Designing an antibody Fv against 5-carboxymethyl-2-hydroxymuconate isomerase

The starting design is an antibody Fv whose heavy chain (HC) and light chain (LC) sit across helices and loops of 5-carboxymethyl-2-hydroxymuconate isomerase from Rhodobacterales. All structures and binding effects described here are computed predictions, not laboratory measurements.

Target sequence: MPHATLSYSADLDIDAPALLQEIEEILNAHDPGAGPCKGRAYPAQEFLHTHVLIRISALSKPHRDAAFTAALLSDLEMRIKARLSQACYFTLAIDYSGPNYVTNRFTPEA

Starting design: VH: QVKLVESGGGVVQPGRSLRLSCEASGFTFKYRALHWVRQAPGKGLEWVAVIGSSGSVTYYADSVKGRFTISRDNSKNTVFMQMDSLRAEDTAVYYCHRPPVPGAGALDYWGQGTLVTVSS VL: DIQMTQSPSTLSASVGDRVTITCRASQSDVKFVAWYQQKAGKAPKLLIYKISNLQSGVPSRFSGSGSETDFTLTISSLQPDDVATYYCQQHDTRPRTFGQGTKVEIK

This is the structural model for those sequences.
Amino acid sequence: MPHATLSYSADLDIDAPALLQEIEEILNAHDPGAGPCKGRAYPAQEFLHTHVLIRISALSKPHRDAAFTAALLSDLEMRIKARLSQACYFTLAIDYSGPNYVTNRFTPEA
Amino acid sequence: QVKLVESGGGVVQPGRSLRLSCEASGFTFKYRALHWVRQAPGKGLEWVAVIGSSGSVTYYADSVKGRFTISRDNSKNTVFMQMDSLRAEDTAVYYCHRPPVPGAGALDYWGQGTLVTVSS
Amino acid sequence: DIQMTQSPSTLSASVGDRVTITCRASQSDVKFVAWYQQKAGKAPKLLIYKISNLQSGVPSRFSGSGSETDFTLTISSLQPDDVATYYCQQHDTRPRTFGQGTKVEIK
Repeated sequence: MPHATLSYSADLDIDAPALLQEIEEILNAHDPGAGPCKGRAYPAQEFLHTHVLIRISALSKPHRDAAFTAALLSDLEMRIKARLSQACYFTLAIDYSGPNYVTNRFTPEA
Repeated sequence: QVKLVESGGGVVQPGRSLRLSCEASGFTFKYRALHWVRQAPGKGLEWVAVIGSSGSVTYYADSVKGRFTISRDNSKNTVFMQMDSLRAEDTAVYYCHRPPVPGAGALDYWGQGTLVTVSS
Repeated sequence: DIQMTQSPSTLSASVGDRVTITCRASQSDVKFVAWYQQKAGKAPKLLIYKISNLQSGVPSRFSGSGSETDFTLTISSLQPDDVATYYCQQHDTRPRTFGQGTKVEIK
């Protein structure tokens, strides 16, 4: 179920598809069962302060405890920053979903 | 120069144990999940297990769950598989596998394989 | 689990023939399908990743296609070096699953 949202001020030169793909790779390296991480990017043409905000949502699971999350955040922060060439405010968050969700692959009938 | 080298295969009786090792080089080992894939003689490929980059998350095929344990030592660039309660159907060549990451351009790498034969 | 069903199990063709191997997923909207080639006594080799992307160093006569549940590996002009067993694999979900294999032979 993971999703990644990449929001950033448009004065940053970010290869958004490549960064979203790297986020998926890092998540799946830490948890090989995470599956596809659906990503989207929002360059902000109107903004206050040069910044990047990355939010990752995932299902709450017993193995995604504090130690797992700390290691994942540390790895994400390091490897994402390696792709940034400009100074900016940096925010990275992982949000675990509670029990009230629906997630699946939807296929319209022919 | 990515290399994966398996070892620890051999001939054992049913009910016994073996421990496989896979030594890795040529990439940042601690950034990658590693897999075991096996192939029974004359049969197709069967995925067996995977371990996440930190070693804390593991998954197993139903056919081996409860009997096999995958682990890793990132200081030694090595993945292990402890195989307990071996059965004749576990007879296979066991490959250490690093599959490609999506879109990163990372290449697919396999070890040479190590043969495990479980026979009376 | 997503099952991958390959057909045919064995395929015999002449040099120069167009060869098609199919793989059907038990669930729709599978997006991470790979194709592997395995020659006798060797480890498998990746040919195609993410349905249609050709791995570096793989001859252009190989191609992949498909969507939803049906995926195809095509060899546009079969060569003697292409004698091998071919496997599809999905890795959208755990467990990652292989097709049962297709053995390609030259008549």

Residues are numbered sequentially along each chain. CDR-H2 lies against the target stretch from A29 to G33: HC S53 hydrogen bonds to the A29 backbone, HC Y59 hydrogen bonds to D31, and HC V50 rests on P32. LC F32 meets target P36, while LC D92 forms a salt bridge with target R105.

HC S56, in CDR-H2, grazes target F68. What does S56N do in the first round?

It is expected to help, and it joins the running best. The asparagine also only grazes F68, so the contacts do not explain the gain.

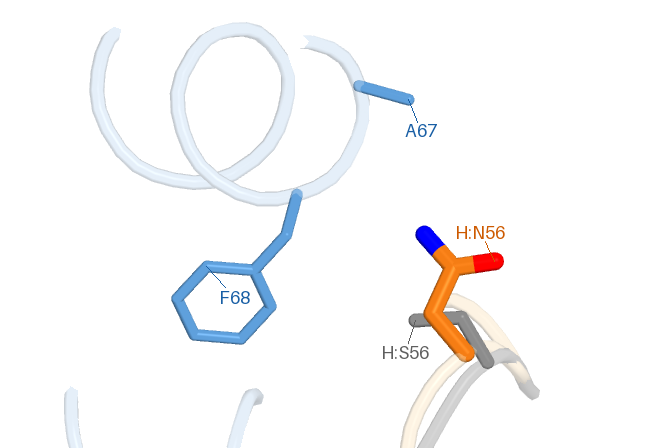
HC S56N beside target A67 and F68, with the old side chain gray, the new one orange and target residues blue. Here and below, any dashes link polar atoms that lie close in one sampled model; the discussion ignores those that don't recur across predictions.

HC Y31 lies against target M78 and R79, HC V57 meets target D31, P32, H63 and F68, and the LC D29 backbone hydrogen bonds to target R105. How do HC Y31W, HC V57I and LC D29S fare together?

The combination is expected to hurt and is dropped. Those contacts all persist, LC S29 adds a hydrogen bond to target T107, and HC V101 reaches target N28. Neither the contacts nor any single mutation can be blamed.

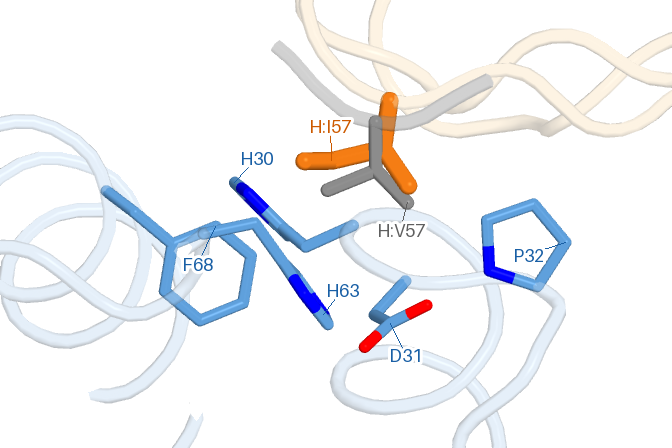
HC V57I among target D31, P32, H63 and F68.

HC Y59 hydrogen bonds to target D31 and rests against P32 and G33. What follows from Y59V?

Valine is expected to hurt badly, so tyrosine stays. The Fv can no longer be placed reliably, perhaps because a short, branched side chain cannot cover this loop as an aromatic ring does.

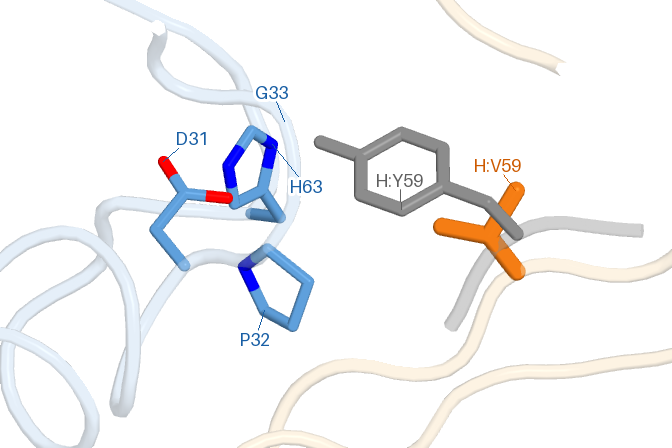
HC Y59V near target D31, P32, G33 and H63.

In CDR-H3, HC G103 brushes target Q21. What is the effect of G103P?

This mutation is expected to hurt greatly and is discarded. No dependable binding arrangement emerges. Proline may forbid a backbone shape that the loop needs.

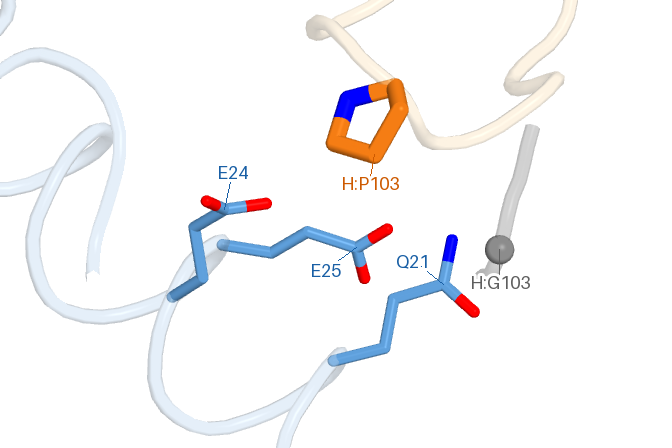
HC G103P laid onto the earlier pose, with target Q21, E24 and E25.

What if the same glycine, still brushing target Q21, undergoes HC G103F?

Little change is expected, and the running best keeps glycine. The ring settles against target E24, G35 and P36, suggesting that there is room for bulk here, although extra contact brings no clear benefit.

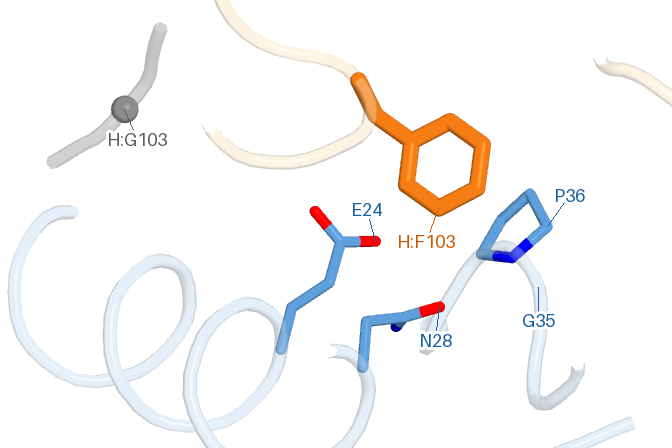
HC G103F with target E24, N28, G35 and P36, the old binder laid onto the new pose.

HC A33, in CDR-H1, lightly contacts target A29 and P32. How does A33F turn out?

It is expected to hurt severely, and alanine remains. The variant has no trustworthy placement, possibly because the ring needs more space than the target loop leaves.

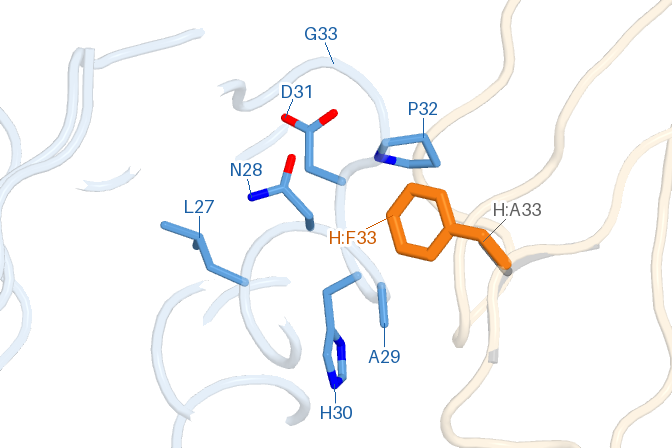
HC A33F laid onto the earlier pose, beside target residues L27 to G33.

HC I51 skims target P32, HC S53 hydrogen bonds to target A29, and HC V101 leans on target E25. What comes of combining I51P, S53N and V101T?

Together they are expected to hurt badly, and none is kept. The Fv's position becomes uncertain. Proline could distort CDR-H2, or asparagine could crowd the serine's site, but this round cannot separate the causes.

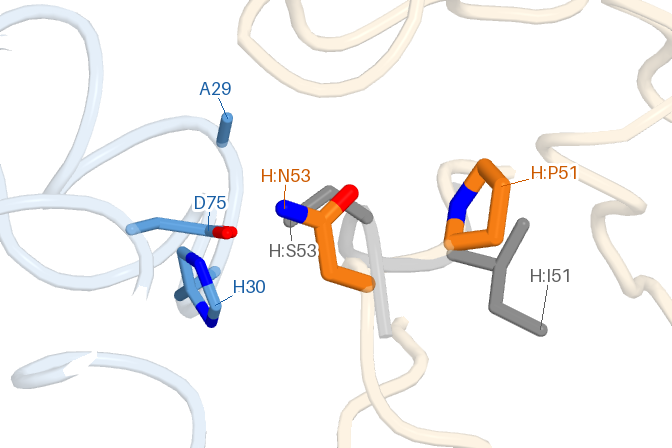
HC S53N and I51P with target A29, H30 and D75.

LC D92, in CDR-L3, pairs its charge with target R105. What does D92Y do?

The swap is expected to hurt, so aspartate stays. Tyrosine only brushes target P36 and R105. Although LC D29 now rests against R105, this probably does not make up for the lost salt bridge.

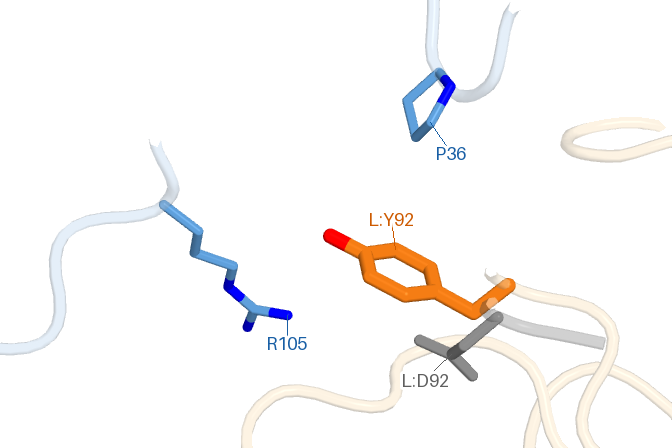
LC D92Y near target P36 and R105.

Nearby, LC R94 makes glancing contact with target G33. How does R94L compare?

Leucine is expected to help and enters the running best. It sits against target P32, and LC D29 gains contact with target R105. A nonpolar side chain likely suits the proline ring better than a charged one.

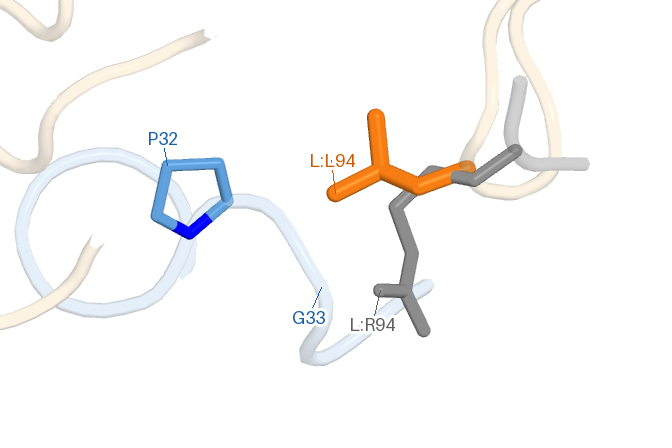
LC R94L beside target P32 and G33.

HC G103 grazes target Q21 and E25, LC K31 grazes target R105, and LC H91 has no consistent target contact. What happens with HC G103F, LC K31L and LC H91K together?

The set is expected to help, and all three are carried forward. HC F103 lies against target E24, N28, G35 and P36, LC L31 leans on target R105, and LC R96 gains a hydrogen bond to the target P32 backbone. LC K91 still lacks a steady target partner. Since G103F alone was neutral earlier, the gain may depend on its companions or on the intervening LC R94L.

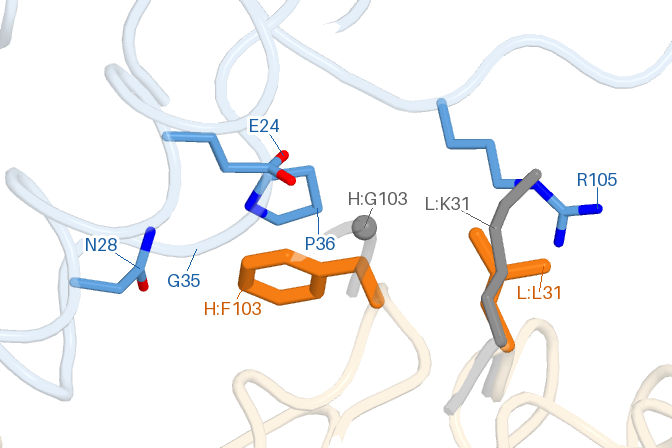
HC G103F and LC K31L with target E24, N28, G35, P36 and R105, the old binder laid onto the new pose.

In CDR-H2, HC G52 lightly touches target A29, H30 and P32. What does G52D bring?

It is expected to hurt greatly and is rejected. The Fv shifts, with the aspartate skimming target H30, P32, H63 and F68. HC A33 gains contacts with target A29 and P32, and HC Y31 trades target R79 for D75, but HC S53 loses its packing and side-chain hydrogen bond to target A29. A side chain at position 52 probably prevents the original close fit.

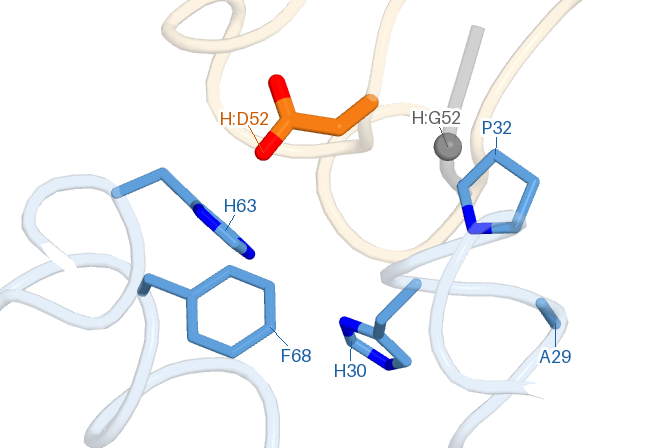
HC G52D among target A29, H30, P32, H63 and F68.

HC Y31 rests on target R79, HC S53 holds target A29, and HC N56 brushes target A67 and F68. How do Y31I, S53R and N56R fare as a group?

They are expected to hurt badly, leaving the running best unchanged. HC I31 only grazes the target, while HC R56 meets target A67. HC R53 forms a salt bridge with target D75 but approaches the like-charged R79 and loses serine's side-chain hydrogen bond. These costs may outweigh the gains, though no mutation is isolated.

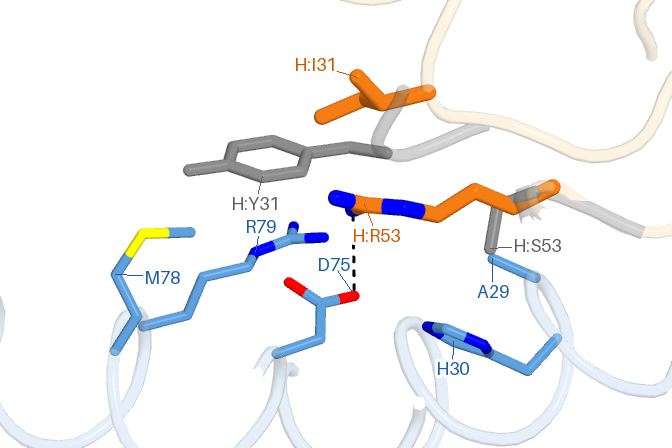
HC S53R and Y31I with target A29, H30, D75, M78 and R79.

HC G52 still skims target A29, H30 and P32. What about G52I?

Isoleucine is expected to hurt severely and is not kept. No reliable pose is found. With both charged and nonpolar replacements faring poorly, lack of space is the likely cause.

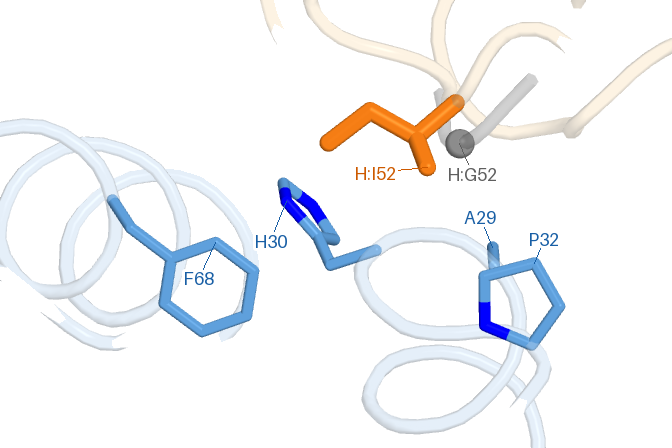
HC G52I near target A29, H30, P32 and F68.

In the running best, LC D29 of CDR-L1 forms a salt bridge with target R105. What does D29W change?

The expected effect is about neutral, and aspartate is retained. Tryptophan lies against R105, hydrogen bonds to it through the backbone, and adds a hydrogen bond to target T107, plausibly offsetting the lost charge pair.

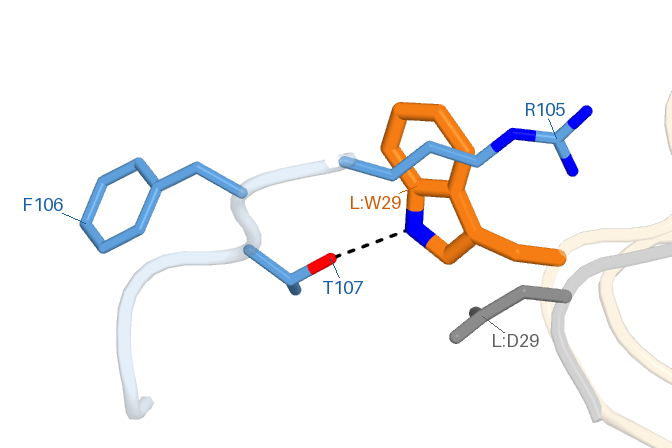
LC D29W beside target R105, F106 and T107.

HC S53 rests on target A29 and hydrogen bonds to it through both backbone and side chain. How does S53Y do alone?

Tyrosine is expected to hurt greatly, so serine stays. The bond between backbones survives, but the side-chain bond disappears and packing moves to target H30. Serine's short reach seems to put its hydroxyl just where the target backbone can use it.

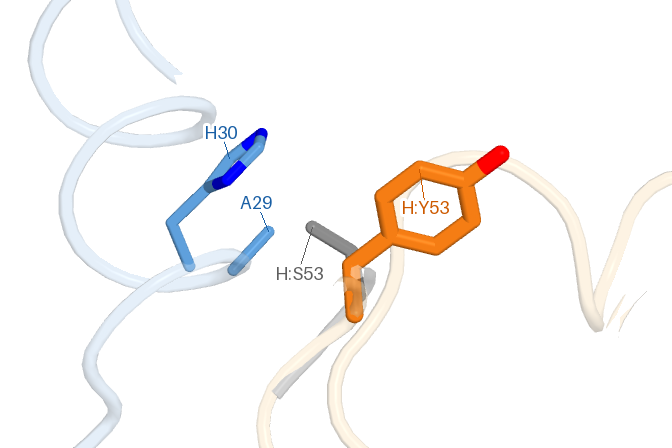
HC S53Y with target A29 and H30.

HC Y59 hydrogen bonds to target D31 and touches G33. What happens when Y59F removes its hydroxyl?

No appreciable difference is expected, and tyrosine is kept. Phenylalanine only brushes target D31, P32 and G33, and HC V57 loses its contact with D31. Set beside Y59V, this suggests that the ring matters more than the hydrogen bond.

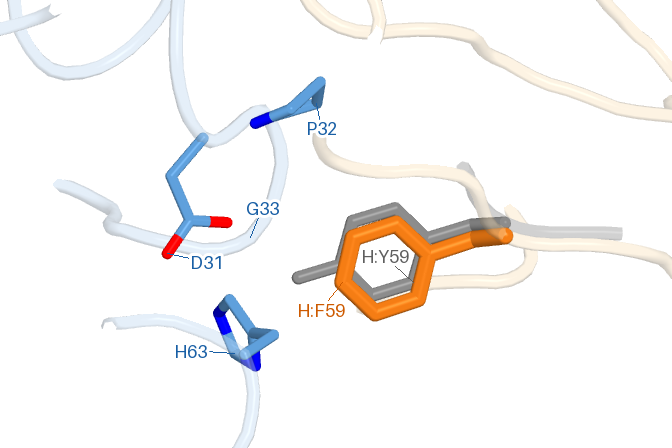
HC Y59F near target D31, P32, G33 and H63.

The best design overall carries HC S56N and G103F with LC K31L, H91K and R94L. It is predicted to bind far better than the starting design, with a confidently modelled interface.

Final design: VH: QVKLVESGGGVVQPGRSLRLSCEASGFTFKYRALHWVRQAPGKGLEWVAVIGSSGNVTYYADSVKGRFTISRDNSKNTVFMQMDSLRAEDTAVYYCHRPPVPFAGALDYWGQGTLVTVSS VL: DIQMTQSPSTLSASVGDRVTITCRASQSDVLFVAWYQQKAGKAPKLLIYKISNLQSGVPSRFSGSGSETDFTLTISSLQPDDVATYYCQQKDTLPRTFGQGTKVEIK

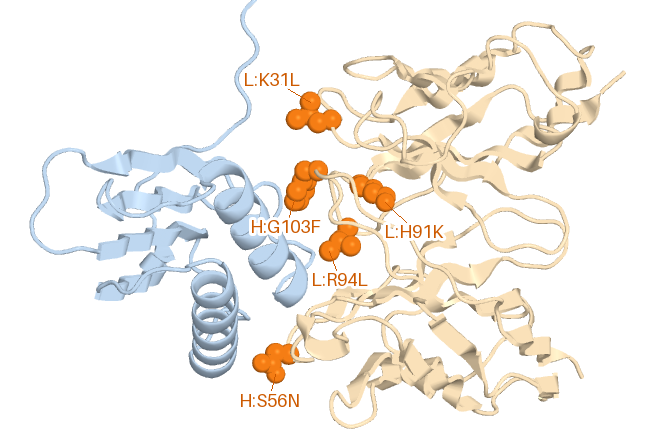
The final complex, with the target pale blue, the binder pale orange and side chains that differ from the start as orange spheres.

The predictions favor a binder that fits closely around target A29 to G33. That means small residues at HC 33 and 52, serine at HC 53 for the target backbone, an aromatic ring at HC 59, and nonpolar HC V50 and LC L94 against target P32. Around this core, HC Y31 meets target R79, HC V57 meets target H63 and F68, and HC F103 and LC F32 cover target P36. HC F103, LC L31 and LC K91 are favored only as a set, and HC N56 for no evident structural reason. Near target R105, aspartate is preferred to tyrosine at LC 92, while LC 29 accepts aspartate or tryptophan. The predictions disfavor larger side chains at HC 33, 52 and 53, valine at HC 59, and proline at HC 103.